The starting design is a 75-residue helical minibinder directed at a DUF4806 domain-containing protein from Ignelater luminosus. All structures and binding outcomes described here are computed, and none has been measured.

Target sequence: MLDNILRNLEVINRVLERPADFPNLPVSNKTEYRCVEEFLSKDENFTYMTKRLSTIGGFNLRNTTMNMLKYLLTSQVAIKLNWSGKDKKPFKKTKMCCAIIDAVKLSYGASGPHTSDLSDKVIKESIQDWLKLAKSMYTYNVKKDT

Starting binder sequence: SSRDEEIVAFLLDAAEELVESGIEDKDEFLDFVIDKIEKFADKFNVDPWDVAIDLYNIFFDVWDEARERRRRRRQ

Predicted starting complex, target first:
């Protein structure tokens, strides 16, 4: 009984702490994608999202990064993204990407003396690989439905 | 269960194929993995989106180990 009450209080506290304009996730279109970027432009919202992402978890840096991407993005949106792209704002420069990087580092304690360029490289490559997977899985699903 | 045994057999066969392929290039690895995710989804009638991350990471670990063993043999 006490454990159930404490768990319910934690859930209530998370709801009360949640920003009122927290976006619908995963984002399913360009409008929702921009909405998330605007949400993250405020420091308190960025901090909240980073903490939220850091609870997702995974078996290693690579797996955890991909789980966070899947939480944020549908394949419909992901297929329109490029890491470095020709577009005005490539994914690598977005607030969403920054939040993922910070959240992965927070999950693995990489913000301390263990932070390294190697960790950044693994996270970057994981994002790039995930974007390629997303394109292929979207194409497969479209083809299967026809 | 029989389904679990089929899944394990599929993954072991795919892992062996990856090791024997000698793939060193990242783009070739990704093409291999995408092919295996699609075949897995077809064989087991699942949404590839539900398994893609798990399969990618399983094969990445196999691929990474295979490359390390080949590097050591060249010593």
């Amino acid at each position: 009984m006490l454990d159930n009450i404490l768990r319910n209080l934690e859930v209530i506290n998370r709801v009360l702490e949640r920003p009122a304009d927290f976006p619908n996730l995963p984002v399913s279109n360009k409008t929702e994608y921009r909405c998330v970027e605007e949400f993250l432009s405020k420091d308190e919202n960025f901090t909240y999202m980073t903490k939220r992402l850091s609870t997702i978890g995974g078996f290693n840096l690579r797996n955890t990064t991909m789980n966070m991407l899947k939480y944020l993005l549908t394949s419909q949106v992901a297929i329109k993204l490029n890491w470095s792209g020709k577009d005005k704002k490539p994914f690598k420069k977005t607030k969403m990407c920054c939040a993922i990087i910070d959240a992965v580092k927070l999950s693995y304690g990489a913000s301390g003396p263990h932070t390294s360029d190697l960790s950044d490289k693994v996270i970057k490559e994981s994002i790039q690989d995930w974007l390629k997977l997303a394109k292929s899985m979207y194409t497969y699903n479209v083809k299967k439905d026809t | 269960s029989s389904r679990d045994e089929e899944i394990v057999a599929f993954l072991l066969d795919a892992a062996e194929e990856l090791v024997e392929s000698g793939i060193e290039d990242k783009d070739e690895f990704l093409d291999f993995v995408i092919d295996k995710i699609e075949k897995f989804a077809d064989k087991f009638n699942v949404d590839p989106w539900d398994v893609a991350i798990d399969l990618y990471n399983i094969f990445f670990d196999v691929w990474d180990e295979a490359r390390e063993r080949r590097r050591r043999r060249r010593q």

The binder lays its second and third helices against a largely helical surface. From helix 2, Leu30, Ile34, Ile37 and Glu38 follow the target from Asp129 to Tyr140. Binder Lys26 and Asp27 pair with target Asp129 and Lys132, and binder Asp42 hydrogen-bonds to target Tyr140. From helix 3, Trp49, Ile53 and Tyr56 cover a patch that includes target Met66, Trp130 and Leu133, while binder Asn57, Phe60 and Asp61 meet target Arg62.

Each design mutates the incumbent, the best binder so far, and is judged against it.

## Design 1: positions 48 and 52

The predicted effect of Pro48 to Ser and Ala52 to Met on binding is an improvement. In helix 3, Ala52 reaches only target Met137, whereas the long, flexible methionine also meets target Trp130 and Leu133, plausibly filling hydrophobic space. Ser48 keeps proline's contacts with target Met137 and Tyr140 but leaves Asn141, and binder Trp49 loses a backbone hydrogen bond to target Lys70. Both mutations enter the incumbent.

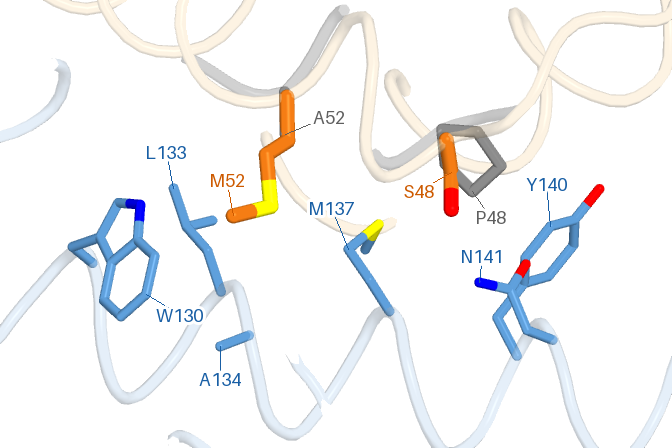
Pro48 to Ser and Ala52 to Met near target Trp130, Leu133 and Met137, with old side chains gray, new ones orange and target residues blue. Each close-up shows one of several predicted models, with close polar atoms joined by dashes; only those that persist from model to model count as bonds in the text.

## Design 2: positions 42 and 49

With Asp42 to Tyr and Trp49 to Leu, predicted affinity is greatly diminished. No reliable binding arrangement emerges. In the incumbent, Asp42 hydrogen-bonds to target Tyr140, and Trp49 spreads over target Thr74, Ser75, Trp130 and Ala134. Losing either the carboxylate or the broad ring could be responsible.

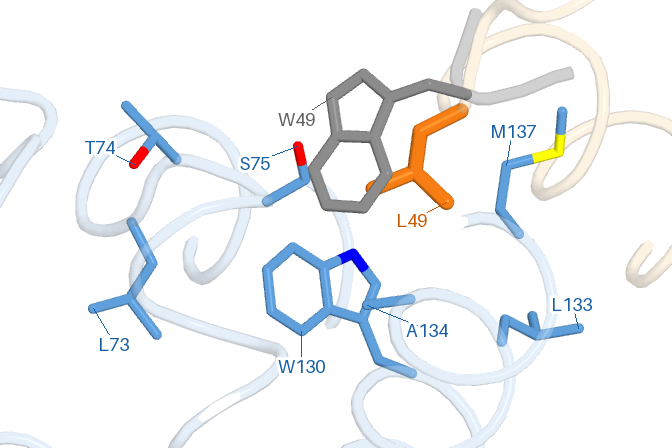
Trp49 to Leu beside target Thr74, Ser75, Trp130 and Ala134.

## Design 3: positions 38 and 40

Introduced together, Glu38 to Ile and Phe40 to Val are neutral for predicted binding. Isoleucine rests against target Tyr140 as glutamate does, suggesting that this helix 2 contact needs no charge. Neither residue at position 40 engages the target consistently. The incumbent stands.

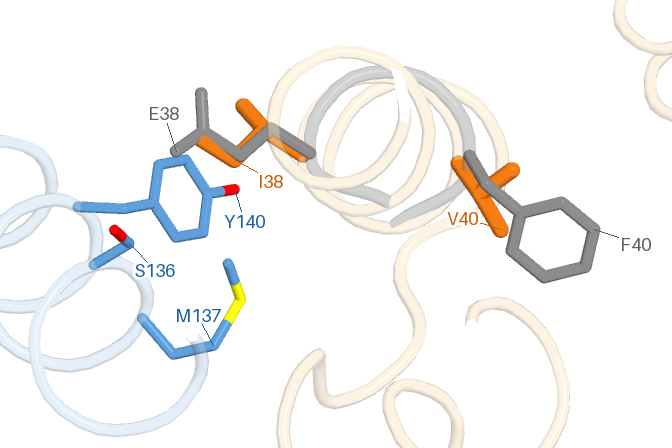
Glu38 to Ile and Phe40 to Val, with target Ser136, Met137 and Tyr140.

## Design 4: positions 49, 60 and 73

Trp49 to Leu, Phe60 to Tyr and Arg73 to Ala weaken predicted binding. Leu49 touches target Ser75 and Met137 but gives up Thr74, Trp130 and Ala134. Binder Tyr60 lies against target Arg62 just as phenylalanine does, and binder position 73 stays out of the interface. The likeliest cost is at position 49, where leucine covers less surface and offers no polar group in compensation.

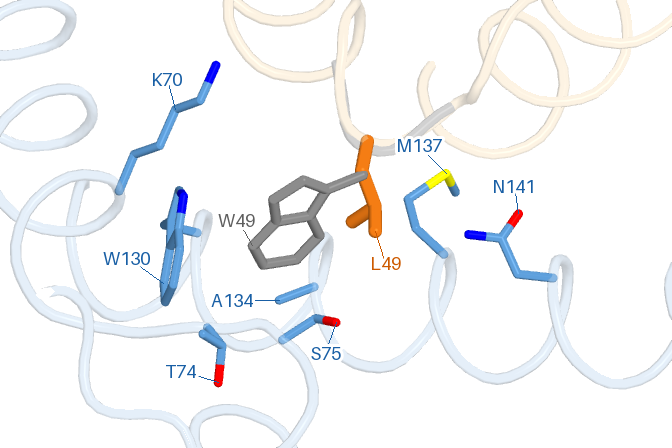
Trp49 to Leu among target Ser75, Trp130, Ala134 and Met137.

## Design 5: positions 30 and 37

After Leu30 to Glu and Ile37 to Leu, expected affinity is far lower. The complex cannot be modelled with confidence. Leu30 ordinarily sits against target Asp129, where a glutamate would bring like charges together. Repulsion is a reasonable inference, although reshaping the contact between binder Ile37 and target Met137 may also matter.

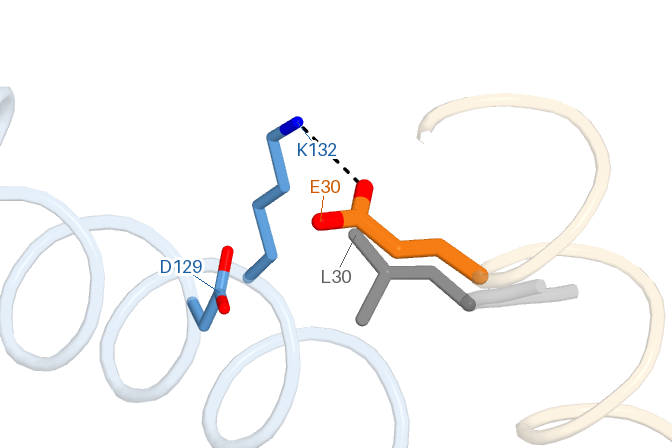
Leu30 to Glu near target Asp129 and Lys132.

## Design 6: positions 46 and 57

Val46 to Ile and Asn57 to Glu send predicted binding sharply down. Glu57 trades asparagine's contact with target Asn63 for a hydrogen bond to target Asn60 and a salt bridge to Arg62. In the binder's loop, position 46 loses a glancing contact with target Lys144. Meanwhile, binder Met52 and Ile53 both part from target Trp130, and Ile53 from target Lys70. The new polar bonds apparently fail to repay the lost central packing.

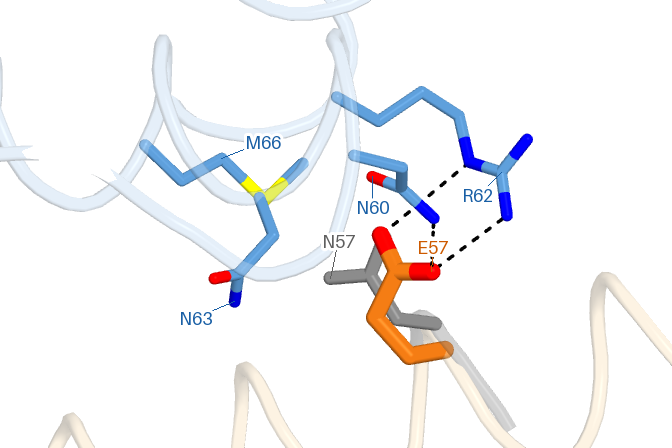
Asn57 to Glu beside target Asn60, Arg62 and Asn63.

## Design 7: positions 38, 49 and 60

The combined effect of Glu38 to Ile, Trp49 to Glu and Phe60 to Tyr is a predicted improvement. Glu49 gives up the ring's broad coverage but hydrogen-bonds to target Ser75 and lies along Met137. Ile38 adds target Met137 to its contact with Tyr140, binder Ile34 gains target Lys132 and Met137, and Tyr60 remains against target Arg62. A polar bond at the edge and closer seating of helix 2 may both help, but their shares cannot be separated. All three mutations are carried forward.

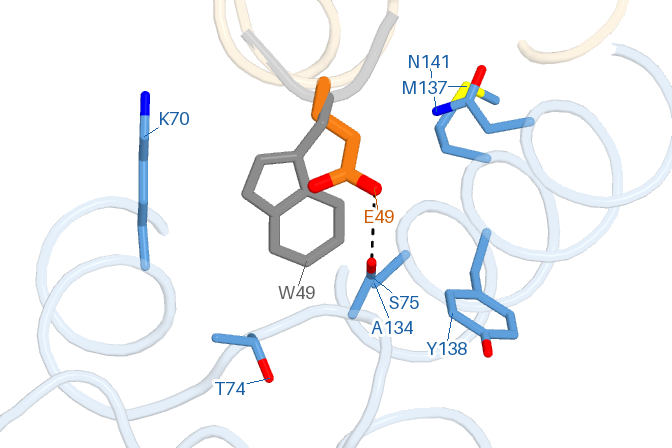
Trp49 to Glu with target Ser75, Met137 and Asn141.

## Design 8: positions 34, 38 and 49

With Ile34 to Glu, Ile38 to Leu and Glu49 to Val, computed affinity falls far below the incumbent's. No dependable pose is found. Ile34 nestles among target Lys132, Leu133, Ser136 and Met137, where a carboxylate would probably be costly to bury. Val49 also forfeits the hydrogen bond to target Ser75, and Leu38 alters the shape presented to target Met137 and Tyr140.

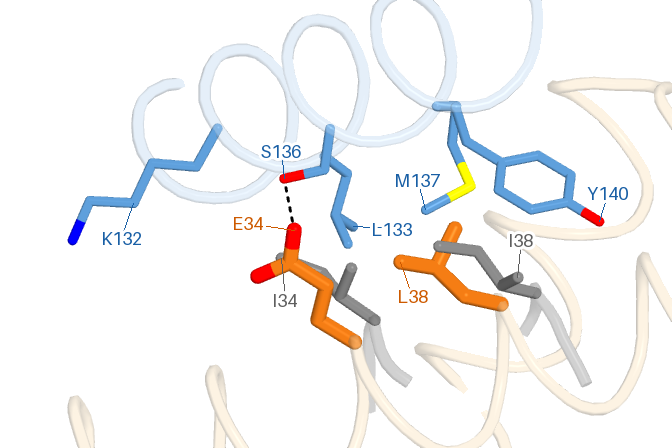
Ile34 to Glu and Ile38 to Leu along target Leu133, Ser136, Met137 and Tyr140.

## Design 9: positions 31 and 49

In this binder, Asp31 to Gln and Glu49 to Val are a large setback for predicted binding. Neutral Gln31 loses the salt bridge to target Lys132. Binder Asp27 takes up that lysine, but binder Leu30 and Ile34 no longer pack against it. Val49 cannot hydrogen-bond through its side chain and only grazes target Ser75, Met137 and Asn141. Both lost carboxylates may have helped seat the helices.

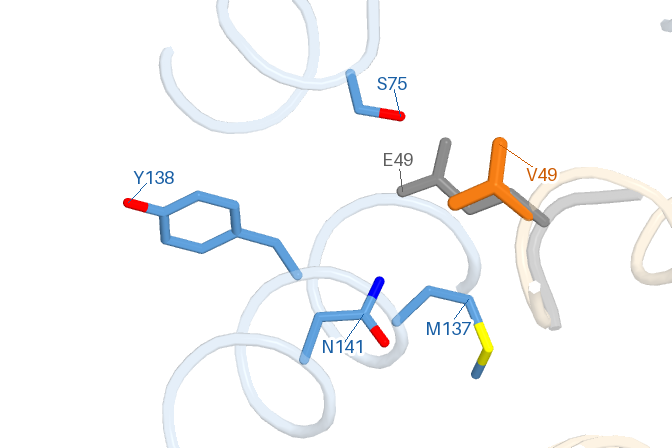
Glu49 to Val near target Ser75, Met137 and Asn141.

## Design 10: positions 42 and 57

Asp42 to Tyr and Asn57 to Lys greatly weaken predicted binding. The binder has no well-defined placement. Tyrosine again displaces the small acid that bonds to target Tyr140, while lysine replaces a hydrogen-bond partner of target Arg62 with a like charge. Either could be disruptive.

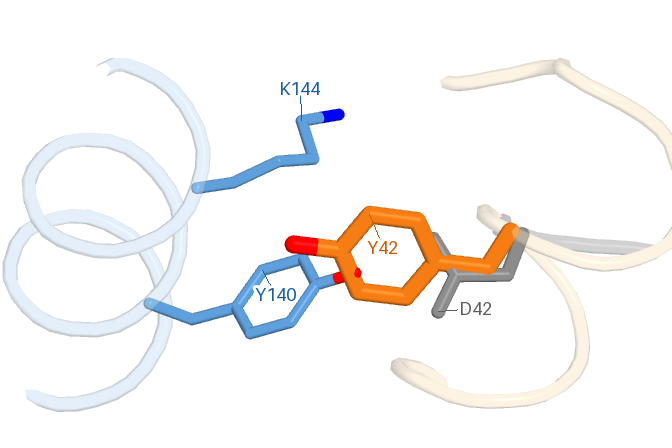
Asp42 to Tyr, laid onto the earlier design's pose, near target Tyr140 and Lys144.

## Design 11: positions 49 and 57

After Glu49 to Asp and Asn57 to Asp, modelled affinity is about the same. The shorter Asp49 keeps the hydrogen bond to target Ser75 but loses Met137. Asp57 turns a hydrogen bond to target Arg62 into a salt bridge and also bonds to target Asn60. A loss and a gain may cancel. Glu57 makes the same bonds in design 6, so they alone are a poor guide to the outcome. The incumbent is kept.

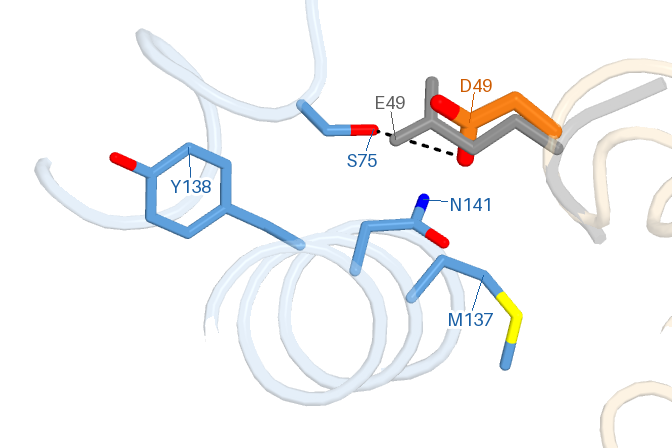
Glu49 to Asp with target Ser75, Met137 and Asn141.

## Design 12: positions 26, 53 and 60

For Lys26 to Arg, Ile53 to Phe and Tyr60 to Asp, predicted binding is far down. No credible complex results. Ile53 fits among target Met66, Lys70 and Trp130, a space that a rigid ring may overfill. Arginine retains the charge that pairs with target Asp129 but changes its geometry, and Asp60 removes the ring lying against target Arg62, so the cause is uncertain.

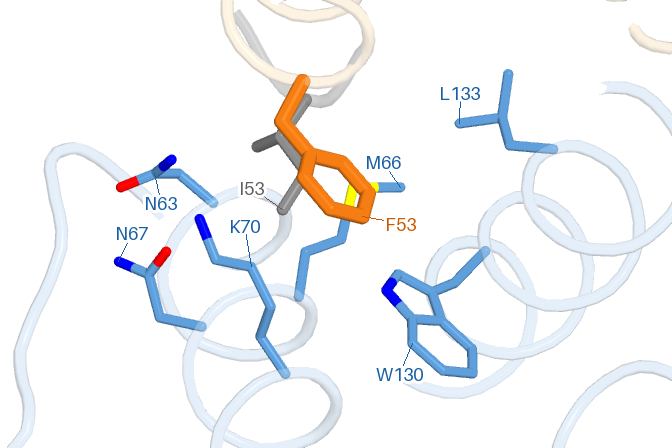
Ile53 to Phe among target Met66, Lys70 and Trp130.

## Design 13: positions 34 and 56

The computed effect of Ile34 to Gly and Tyr56 to Leu is a large reduction in binding. The pose becomes unreliable. Glycine removes the side chain that covers target Lys132, Leu133, Ser136 and Met137, and tends to destabilize helices. Leucine lacks both the ring that Tyr56 sets against target Met66 and Leu133 and the hydroxyl that bonds to Asp129. Both helices probably lose grip.

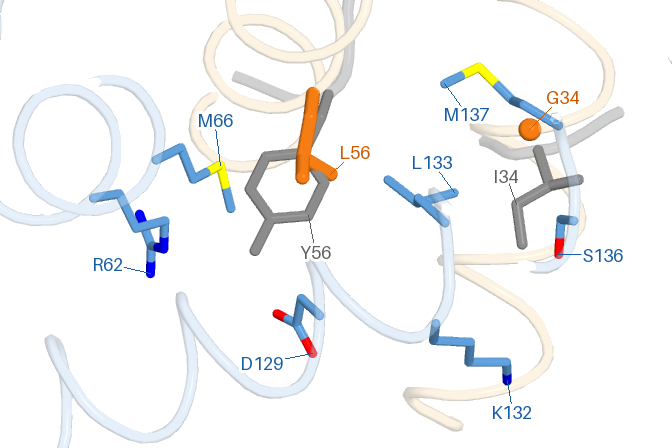
Tyr56 to Leu and Ile34 to Gly near target Met66, Asp129, Leu133 and Met137.

## Design 14: positions 26, 42 and 53

With Lys26 to Ser, Asp42 to Asn and Ile53 to Phe, expected affinity is severely diminished. The binding arrangement is again unresolved. Serine cannot form the salt bridge to target Asp129, and uncharged asparagine should accept a hydrogen bond from target Tyr140 less strongly. Phe53 recurs from design 12, which fits crowding near target Trp130 without proving it.

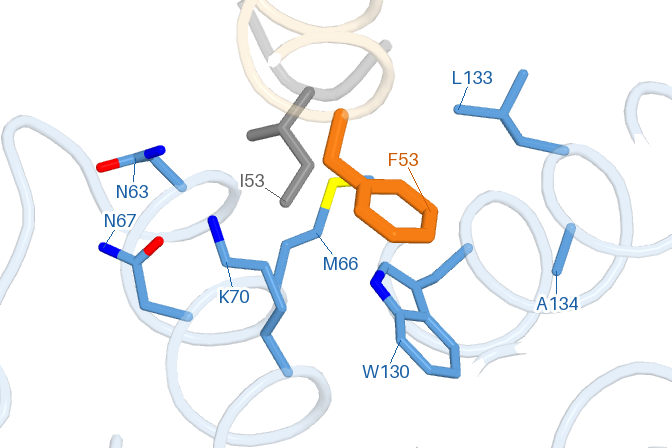
Ile53 to Phe with target Met66, Lys70, Trp130 and Leu133.

## Design 15: positions 57 and 62

Introduced into the binder, Asn57 to Gln and Val62 to Ala are an improvement for predicted binding. Gln57 gives up the hydrogen bond to target Arg62 and merely brushes it, along with target Asn60 and Asn63. Binder position 62 has no lasting target contact before or after. These contacts do not explain the gain, though both new residues generally favor helices more than those they replace. The pair joins the incumbent.

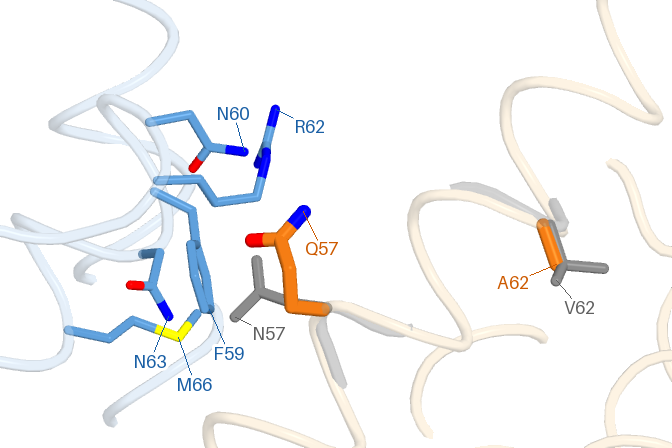
Asn57 to Gln and Val62 to Ala on the binder, with target Asn60, Arg62 and Asn63.

## Design 16: positions 33 and 42

Val33 to Tyr and Asp42 to Phe weaken modelled binding drastically. No trustworthy pose remains. Val33 only skims target Leu133, and a bulky tyrosine may not fit there. Phenylalanine cannot reproduce the hydrogen bond to target Tyr140, echoing the earlier aromatic replacements at position 42.

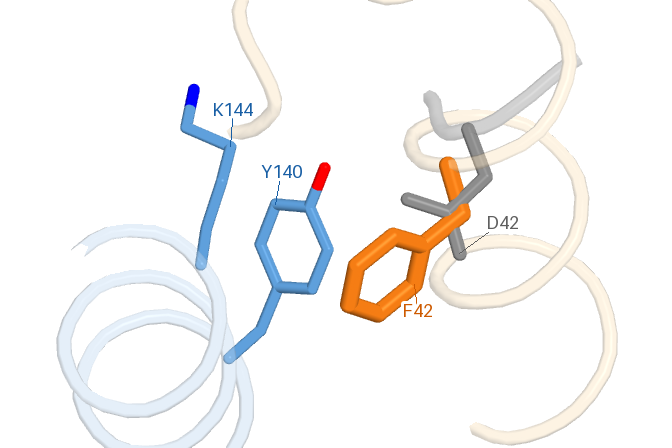
Asp42 to Phe near target Tyr140 and Lys144.

## Design 17: positions 42 and 50

After Asp42 to Glu and Asp50 to Glu, predicted affinity is essentially unchanged. Glu42 preserves the hydrogen bond to target Tyr140 and packs against it, suggesting that the carboxylate matters more than its exact reach. Glu50 turns a faint contact with target Lys70 into a salt bridge, with no evident net benefit. Neither mutation is retained.

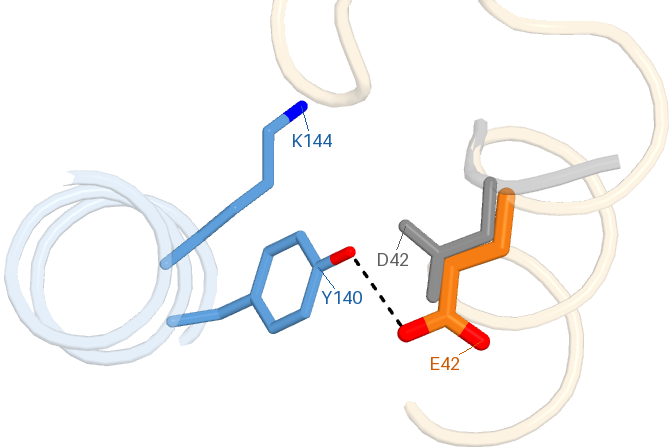
Asp42 to Glu beside target Tyr140 and Lys144.

## Design 18: positions 38 and 49

Ile38 to Glu and Glu49 to Asp bring predicted binding down. Glu38 still meets target Tyr140, but Asp49 keeps only the bond to target Ser75, losing Asn141 and Met137. Binder Ile34 also leaves target Met137. New links from binder Asp42 to target Lys144 and from binder Ser48 to target Asn141 do not appear to compensate. Reduced coverage of Met137 is a plausible cause.

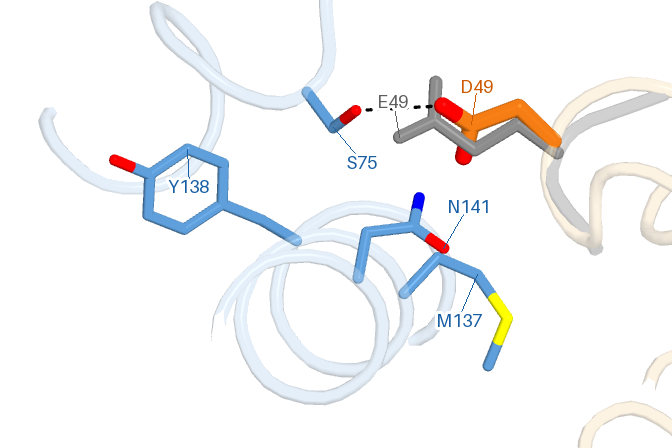
Glu49 to Asp near target Ser75, Met137 and Asn141.

## The resulting binder

Design 15 is the best overall, with a confidently modelled interface and far better predicted binding than the start. It carries Ile38, Ser48, Glu49, Met52, Gln57, Tyr60 and Ala62.

Final binder sequence: SSRDEEIVAFLLDAAEELVESGIEDKDEFLDFVIDKIIKFADKFNVDSEDVMIDLYQIFYDAWDEARERRRRRRQ

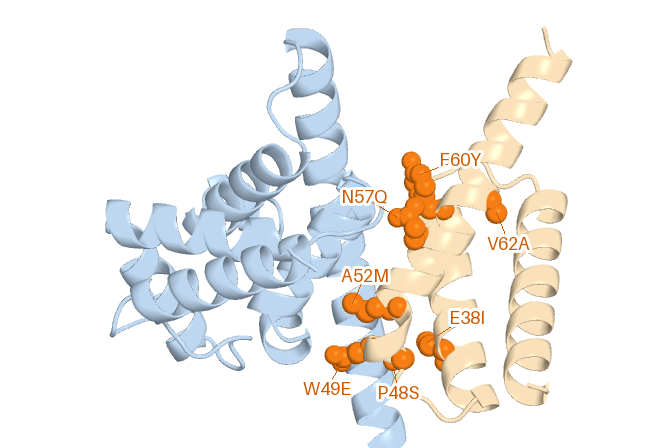
The whole final complex, with the target pale blue, the binder pale orange and side chains that differ from the start as orange spheres.

Because mutations always come in groups, individual preferences are inferences. The predictions favor a hydrophobic center over target Met66, Trp130, Leu133 and Met137, supplied by binder Ile34, Ile37, Met52 and Ile53, with Leu30 and Ile38 on the flanks. Binder Tyr56 combines packing with a hydrogen bond to target Asp129, and binder Tyr60 now both packs against and hydrogen-bonds to target Arg62.

Around this center, the predictions favor matched polar partners: binder Lys26 for target Asp129, Asp31 for target Lys132, either acid at position 42 for target Tyr140, and Glu49 for target Ser75 and Asn141. Binder position 57 does well with a neutral glutamine making only light contact.

They disfavor designs that put acids at binder positions 30 or 34, remove the carboxylate at 42, place leucine or valine at 49, enlarge 53 to phenylalanine, or strip the side chain from 34 and the ring from 56. Above all, they favor preserving the packing on target Trp130 and Met137 over adding salt bridges at the rim.